The surface this binder covered on its target, a universal stress protein from Gammaproteobacteria, had two main parts: a strand near the C-terminus and a neighbouring helical patch rich in aromatic side chains. The binder was a 94-residue minibinder.

The target sequence: MSYKHILVALDPSEDSNLLLEKAVMLAKVSGAELSFMSADEVYGIDHKEKFDAHKGLVDYPIKNILVGENSISERIEKAVKEEGVDLVVCYHHHDFWHALFSTAADLMKAVDVDLFVVSVPK

The starting binder: SPIPPPEILIRPKKLVTVRLFATNVSKESADNFVRDIKANPDLKITESEFVETKDESTLRVIIEANGGEISLDLLKKIFKAIAKNFFGEDLDLN

The predicted pose of the binder on its target:
């Protein structure tokens, strides 16, 4: 199985090490591009600074960091339609699942995109 | 050594099929998920395999709708079953 562009949805307030480990492993095996996005509906400039610090936690190039004023749904849609993302990797979060599921269901009518959901470590 | 938490890969194929790979899930959770999907008369399972090695356990399931395409409603039900059986959550996707 070979992905071209993997998007990781991160909540910078949580420990992302397991999620990043899984995403980097999949990216390395596939030779894929790897990008980050914010996993919550609250978007702001401080999330970008925290995400930039996360670049230093992975031994793999990060293509894009998708944060900003757009909703989760708009970020995912842009990544899939414009950047060719074909795998979304995330922890399961109640609020993020609503946005992810609704967006993915609409996109999956036209575009093959996979979801990889990882449990939040305690 | 501690058991790693569950990981779920969901691979829909143009909403004709949904392929699910669930790792680090118990046989009980896997059986309950399969039972919940089979209880829905609008869904069918065309492949189901649970494999347990000393390093991991894996459920592989292929799900199809009886009407050809998996509607948004049916996809919501599949996702609710995943949340319930593998994450212990009652996911409300209204």
């Amino acid at each position: 199985m070979s992905y071209k562009h993997i998007l990781v949805a991160l909540d910078p307030s949580e420990d992302s090490n397991l999620l990043l480990e899984k995403a980097v492993m999949l990216a390395k095996v596939s030779g894929a591009e790897l990008s980050f996005m914010s996993a919550d509906e609250v978007y702001g400039i401080d999330h970008k600074e925290k995400f930039d610090a996360h670049k230093g936690l992975v031994d793999y190039p990060i293509k894009n960091i998708l944060v900003g004023e757009n909703s989760i749904s708009e970020r995912i849609e842009k990544a899939v339609k414009e950047e060719g993302v074909d795998l979304v990797v995330c922890y399961h979060h109640h609020d993020f699942w609503h946005a992810l599921f609704s967006t993915a269901a609409d996109l999956m009518k036209a575009v093959d995109v996979d979801l990889f959901v990882v449990s939040v470590p305690k | 050594s501690p058991i790693p938490p569950p990981e779920i890969l969901i691979r829909p194929k143009k909403l004709v099929t949904v392929r699910l790979f669930a790792t680090n899930v118990s046989k009980e959770s896997a059986d309950n998920f399969v039972r919940d999907i089979k209880a829905n008369p609008d869904l069918k399972i065309t492949e189901s395999e649970f494999v347990e090695t000393k390093d991991e356990s894996t459920l592989r399931v292929i799900i199809e709708a009886n009407g050809g395409e998996i509607s948004l409603d049916l996809l919501k039900k599949i996702f609710k079953a995943i949340a319930k059986n593998f994450f212990g959550e009652d996911l409300d996707l209204n």

All the structures and binding outcomes here were predicted by computer, and none was measured.

At the start, the binder's first strand ran alongside the target's, with backbone hydrogen bonds from binder Pro6, Ile8 and Ile10 to target Ser119, Val117 and Leu115. The binder's second helix and the tail after it covered the target's Trp97, His98 and Phe101. Each candidate was built on the best design so far, the working design, and compared with it. Swaps are always in the binder.

The first candidate was Leu91Asn, and its predicted grip on the target was looser than before. Leu91, in the tail, had rested against the target's Trp97. Asparagine is similar in size but polar, and probably a poorer partner for an aromatic ring. The variant could not be placed reliably, so its new contacts were unknown.

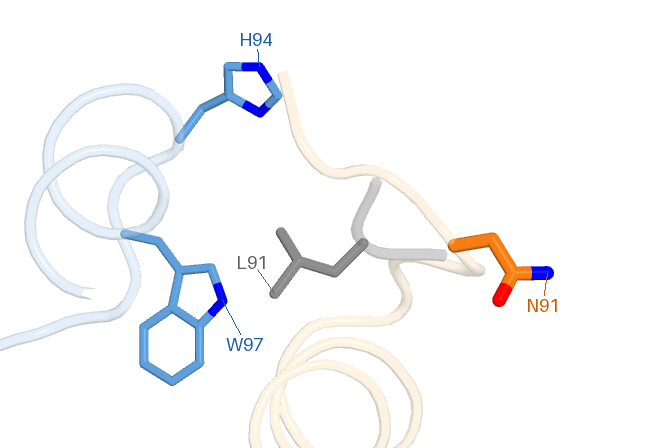
Leu91Asn near target His94 and Trp97, with the old side chain in gray, the new one in orange and the target's residues in blue. In every panel, a dashed line is a polar contact in that particular model; some don't hold up in repeat predictions, and the text doesn't count them.

For Leu9Ile, the model pointed to impaired binding. Leu9, on the first strand, had leaned on the target's Phe116. Isoleucine is just as greasy but branches closer to the backbone, so shape may have mattered, though there was no trustworthy pose to check. The starting design stayed.

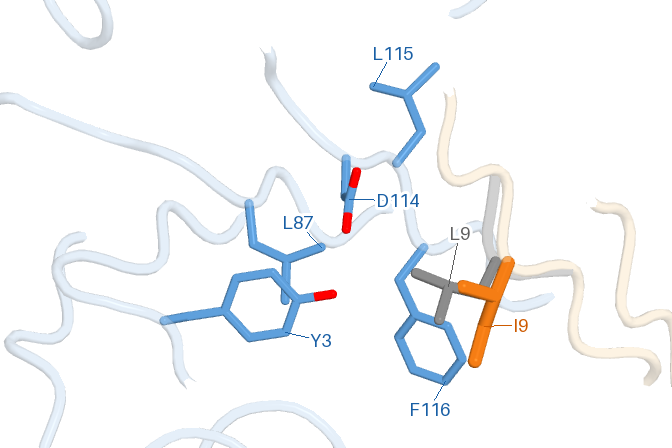
Leu9Ile with target Tyr3, Leu87, Asp114, Leu115 and Phe116.

With Ile8Val, the binder was predicted to bind far more readily. The strand's backbone hydrogen bond to target Val117 survived, and binder Phe79 gained a contact with target Ala105. Losing a methyl group may have let the binder settle differently, but the contacts hardly explained so large a gain. This became the working design.

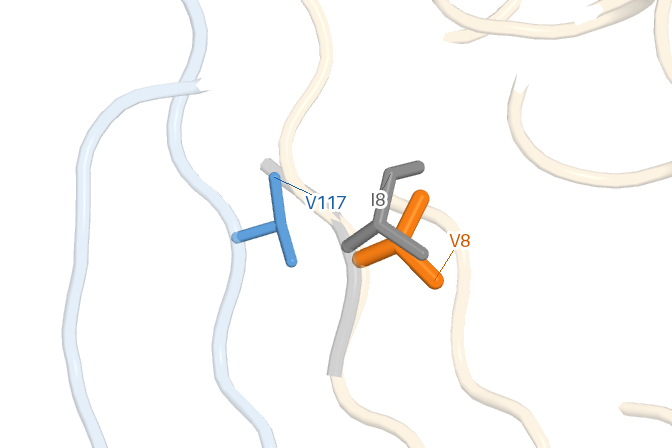
Ile8Val beside target Val117.

Against that design, Pro5Gln + Leu91Asn likely lost on binding, and by a wide margin. Pro5, in the opening loop, had touched target Ser119, while Leu91 by now reached Trp97, His98 and Phe101. Both swaps put polar amides in place of nonpolar contacts, and no dependable pose emerged. Leu91Asn had already fared poorly alone, but the share due to Pro5Gln was unclear.

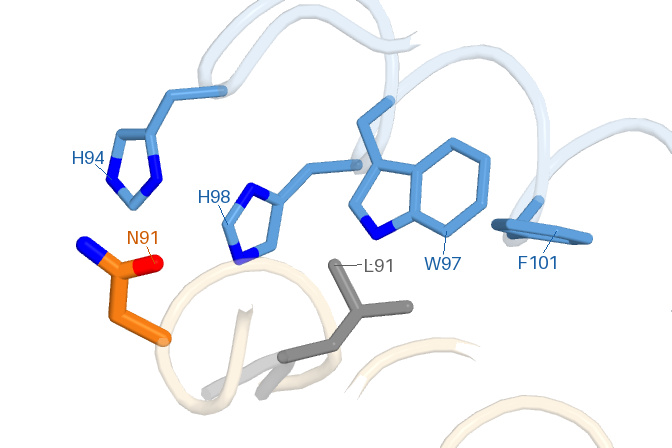
Leu91Asn, with the variant laid onto the earlier design's pose, near target His94, Trp97, His98 and Phe101.

Lys14Gly tightened the predicted grip and was carried forward. In the loop after the strand, glycine gave up lysine's side-chain contact with target Asp112 but kept the backbone hydrogen bond to it. The binder's helix also traded contacts: Leu75 and Lys76 met target Phe101, and Phe79 gained Trp97 while losing Ala105 and Met108. A more flexible loop may have allowed that adjustment.

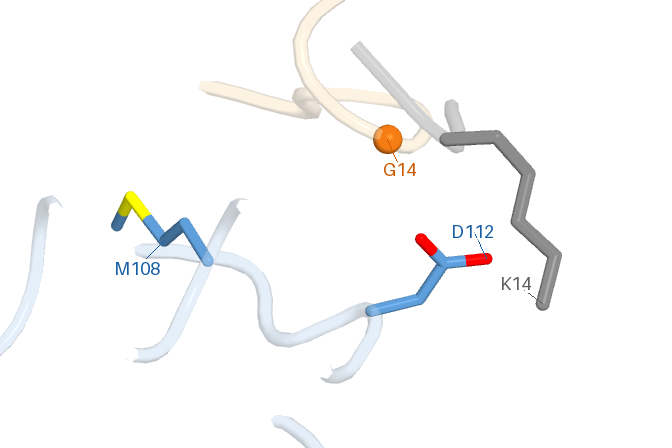
Lys14Gly near target Met108 and Asp112.

Modelled binding was essentially unaltered by Ile10Val. Valine kept the strand's backbone hydrogen bond to target Leu115 but lost the side-chain contact with it, suggesting that the backbone did the more important work here. Ile10 stayed.

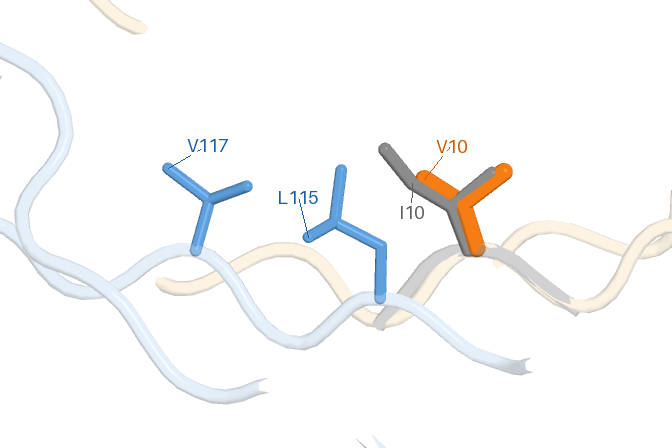
Ile10Val with target Leu115 and Val117.

Pro6Val + Leu15Gly was expected to bind more readily, and the pair joined the working design. Val6 preserved proline's backbone hydrogen bonds to target Ser119, while Gly15 gave up leucine's contacts with Met108 and Lys109. Binder Pro5 moved from Ser119 to the target's Leu18 and Val118, and Ile10 reached Phe101 as Leu75 and Lys76 left it. Freeing the loops at both ends of the strand may have helped it seat, but neither swap could be credited alone.

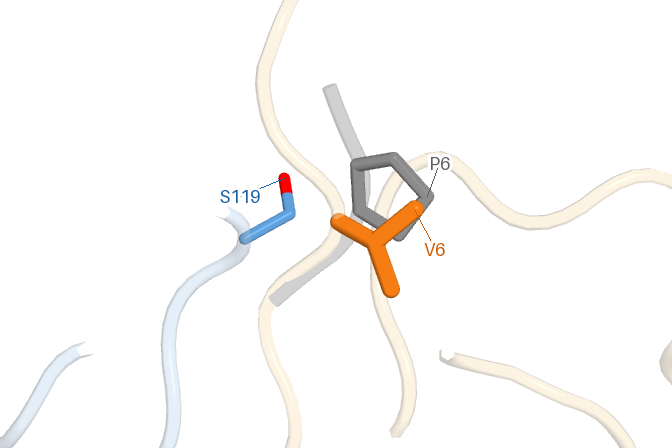
Pro6Val beside target Ser119.

Leu9Glu likely lost heavily to the working design. Glutamate still touched target Phe116, although binder Phe79 slipped off Ala105. A carboxylate is costly to shield from water beside an aromatic ring, and the target's nearby Asp114 may have added repulsion.

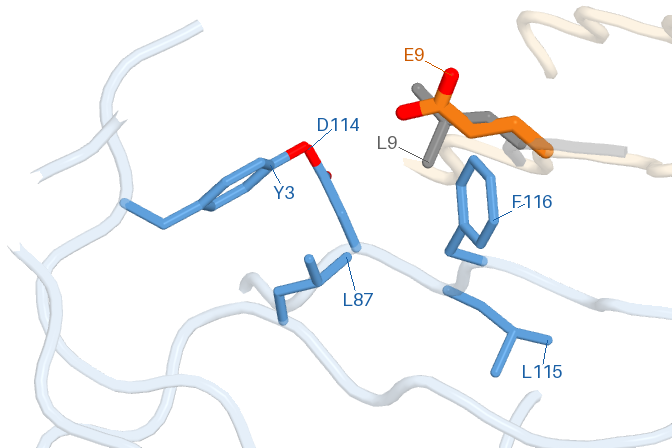
Leu9Glu with target Tyr3, Leu87, Asp114, Leu115 and Phe116.

The Phe87Leu variant's computed grip was much looser. From the end of the second helix, Phe87 had spanned the target's His92, Trp97, Val117 and Ser119. Leucine kept only Ser119, and the binder shifted position. The broad ring apparently bridged the target's strand and aromatic patch in a way the smaller side chain could not.

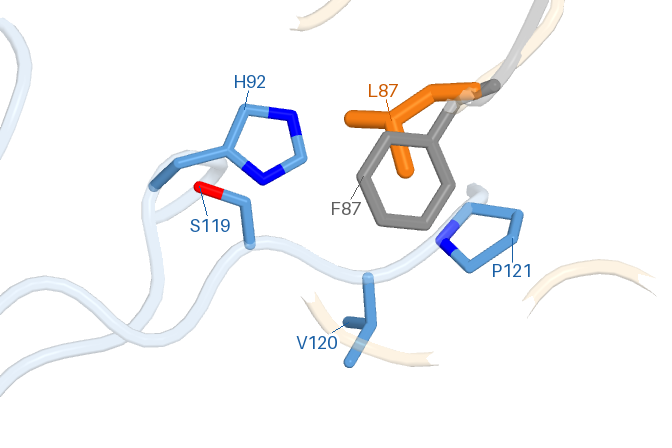
Phe87Leu, with the old binder laid onto the new pose, near target His92, Ser119, Val120 and Pro121.

For Leu75Arg, the model indicated about the same binding. This helix position had touched target Ala105 and Met108, and arginine retained Met108. Its long hydrocarbon stem could plausibly stand in for part of a leucine while its charge stayed in water. Leu75 was kept.

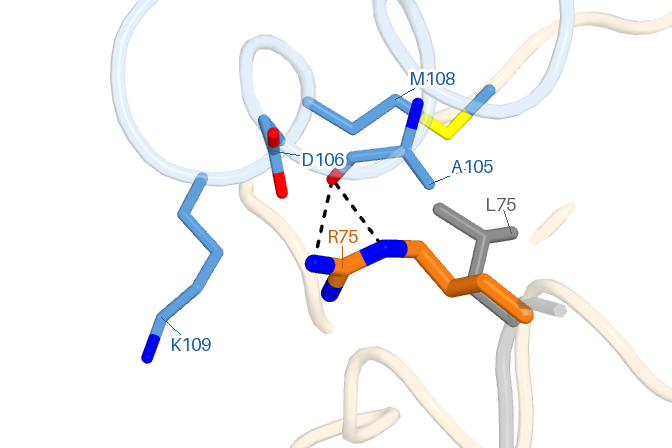
Leu75Arg near target Ala105, Asp106, Met108 and Lys109.

With Glu7Ile + Asp92Glu, the binder was predicted to bind far less readily. Glu7, on the strand, had formed a salt bridge with target Lys22 and lain against Phe116 and Val118. Isoleucine lost the bridge and only grazed Phe116 and Val117. In the tail, Glu92 kept the backbone hydrogen bond to His98. That made position 7 the likelier culprit, though the swaps were not separated.

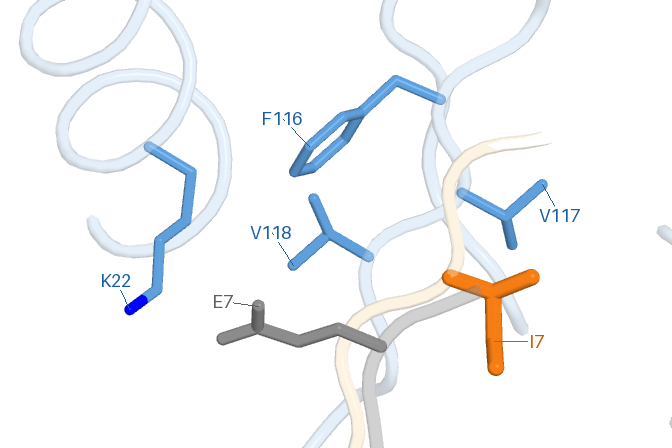
Glu7Ile with target Lys22, Phe116, Val117 and Val118.

Phe79Glu likely fell far behind on binding. In the middle of the helix, Phe79 had nestled among the target's Phe101, Ala104, Ala105, Met108 and Leu115. Glutamate left that hydrophobic pocket, touching Trp97 and hydrogen bonding to His92 and His98, and the whole binder moved. The new bonds apparently could not pay for the lost packing.

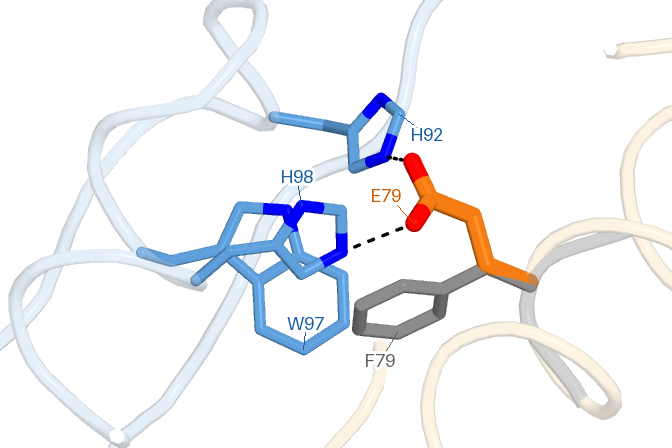
Phe79Glu, with the old binder laid onto the new pose, near target His92, Trp97 and His98.

Leu9Arg loosened the predicted grip. Arginine kept the contact with target Phe116 and added Met1, but formed no salt bridge with Asp114. Charge of either sign seemed unwelcome in this largely nonpolar spot, although the positive one cost less.

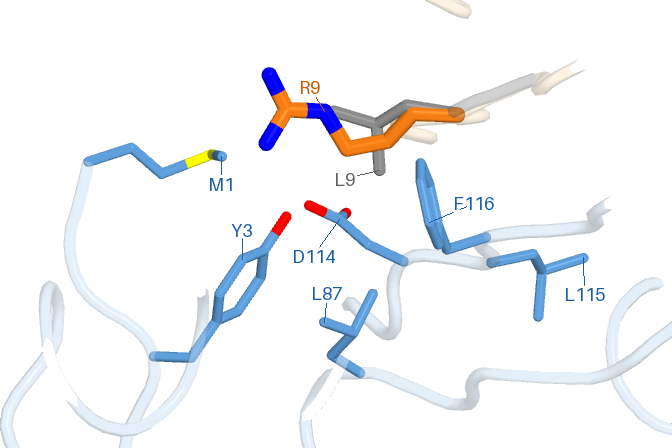
Leu9Arg with target Met1, Tyr3, Leu87, Asp114, Leu115 and Phe116.

Modelled binding for Pro12Val + Phe79His was about unchanged, and the pair was not adopted. On the strand, Val12 kept target Met108 and added Lys109. His79 settled against Trp97, His98 and Phe101, hydrogen bonding to His98. Salt bridges also appeared from binder Lys13 to target Asp112 and from binder Glu69 to target Lys109. These gains may have offset the lost pocket contacts, so histidine was not shown to be harmless alone.

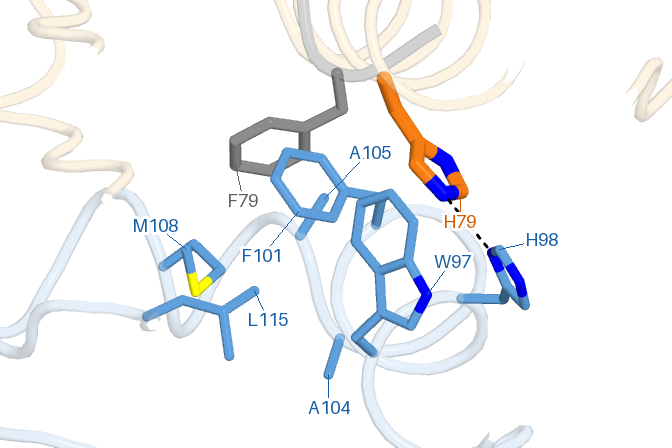
Phe79His with target Trp97, His98, Phe101, Ala104, Ala105, Met108 and Leu115.

Leu9Phe + Leu93Ile was expected to bind much as before, and was also left behind. Phe9 spread beyond target Phe116 to Met1, Tyr3 and Leu87, whereas Ile93 only brushed the His98 and Phe101 that leucine had covered. A gain and a loss may have cancelled, or neither swap may have mattered much.

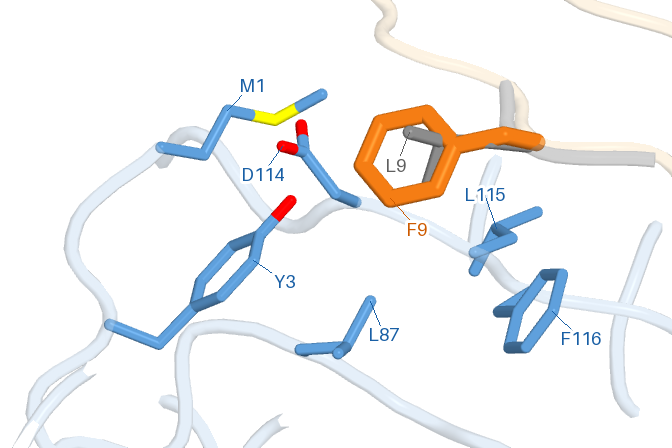
Leu9Phe with target Met1, Tyr3, Leu87, Asp114, Leu115 and Phe116.

Leu93Phe likely tied with the working design, so leucine stayed. The ring held on to target Phe101 and exchanged His98 for Ser102. This position near the tip of the tail seemed to accept nonpolar side chains of different shapes.

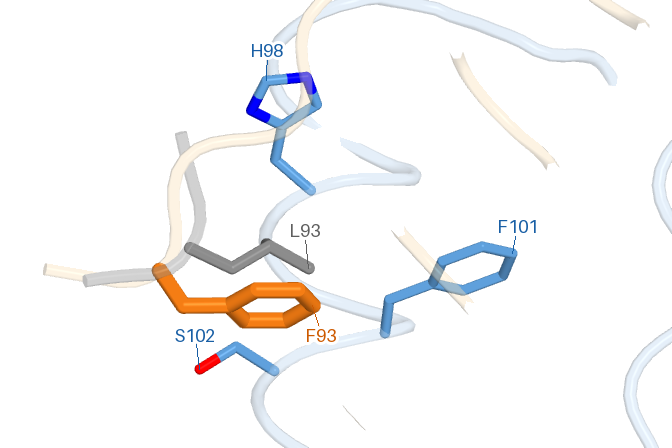
Leu93Phe near target His98, Phe101 and Ser102.

The Val6Trp variant's predicted grip was far looser. Tryptophan kept the backbone-to-backbone hydrogen bond with target Ser119 and lay against that residue, but the other hydrogen bond to it disappeared. Binder Pro5 lost target Val118, and the distant tail let go of His98. The bulky ring may have disturbed how the whole binder sat.

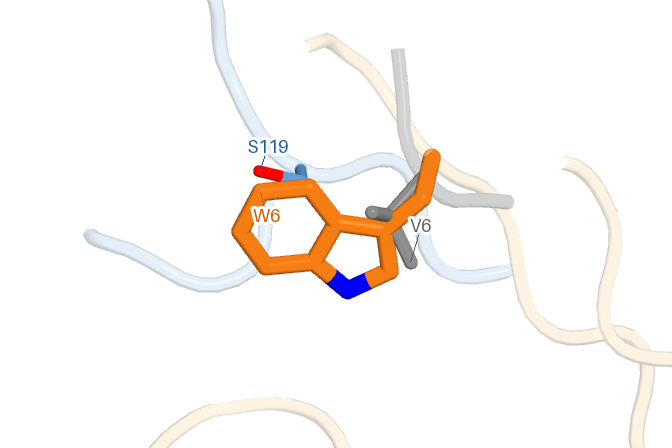
Val6Trp beside target Ser119.

For Pro5Thr, the model pointed to impaired binding. Proline had tucked against the target's Leu18 and Val118, but threonine touched Val120 instead. The binder shifted, losing a hydrogen bond from Val6 to target Ser119 and another from Gly14 to Asp112. Proline's rigid, nonpolar ring probably helped hold this end in place.

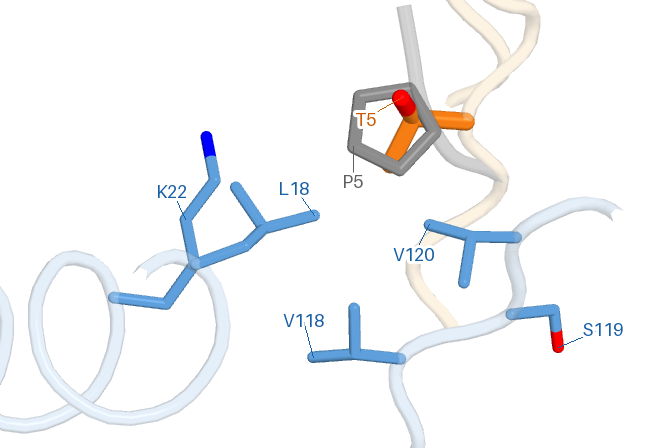
Pro5Thr with target Leu18, Lys22, Val118, Ser119 and Val120.

With Lys76Tyr + Glu89His, the binder was predicted to bind much less readily. On the helix, Lys76 had only skimmed target Ala105, and tyrosine reached Phe101. In the tail, Glu89 had hydrogen bonded to His94 and rested on Trp97, but histidine left both for Lys122. The binder was displaced, and Ile10 lost target Phe101. Either crowding by tyrosine or the loss of glutamate's hold could have been responsible.

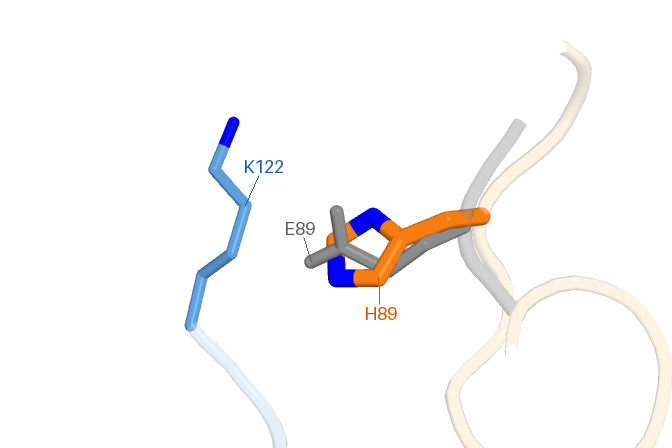
Glu89His, with the old binder laid onto the new pose, near target Lys122.

The best design overall therefore carried Pro6Val + Ile8Val + Lys14Gly + Leu15Gly. Its predicted binding was far better than that of the starting design, and its interface was modelled with confidence.

The final binder: SPIPPVEVLIRPKGGVTVRLFATNVSKESADNFVRDIKANPDLKITESEFVETKDESTLRVIIEANGGEISLDLLKKIFKAIAKNFFGEDLDLN

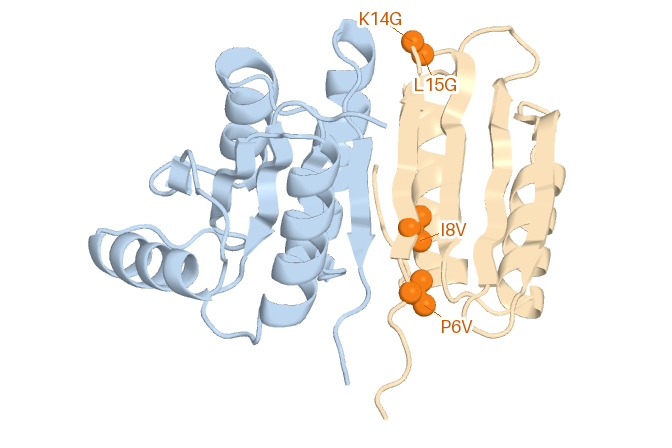
The whole final complex, with the target in pale blue, the binder in pale orange and the side chains that differ from the start as orange spheres.

For this target, the predictions favored a binder strand paired through its backbone with target Leu115, Val117 and Ser119, from binder positions 10, 8 and 6. Modest side chains suited those positions: valine at 8, isoleucine or valine at 10, and valine rather than tryptophan at 6. Just beyond the strand, glycine was favored at 14, and at 15 when introduced with Val6. Side-chain contacts were best served by proline at 5 against the target's Leu18 and Val118, leucine or perhaps phenylalanine at 9 against Phe116, and probably glutamate at 7 opposite Lys22.

Over the target's helical patch, the predictions favored phenylalanine at binder position 79 for the pocket around Phe101 and Met108, phenylalanine at 87 between Trp97 and Val117, and leucine at 91 against Trp97. Binder Glu89, bonded to target His94, also looked worth keeping, while positions 75 and 93 were more forgiving. The changes to avoid, by these predictions, were a charge or isoleucine at 9, a negative charge at 79, leucine in place of the ring at 87, and polar side chains at 5 or 91.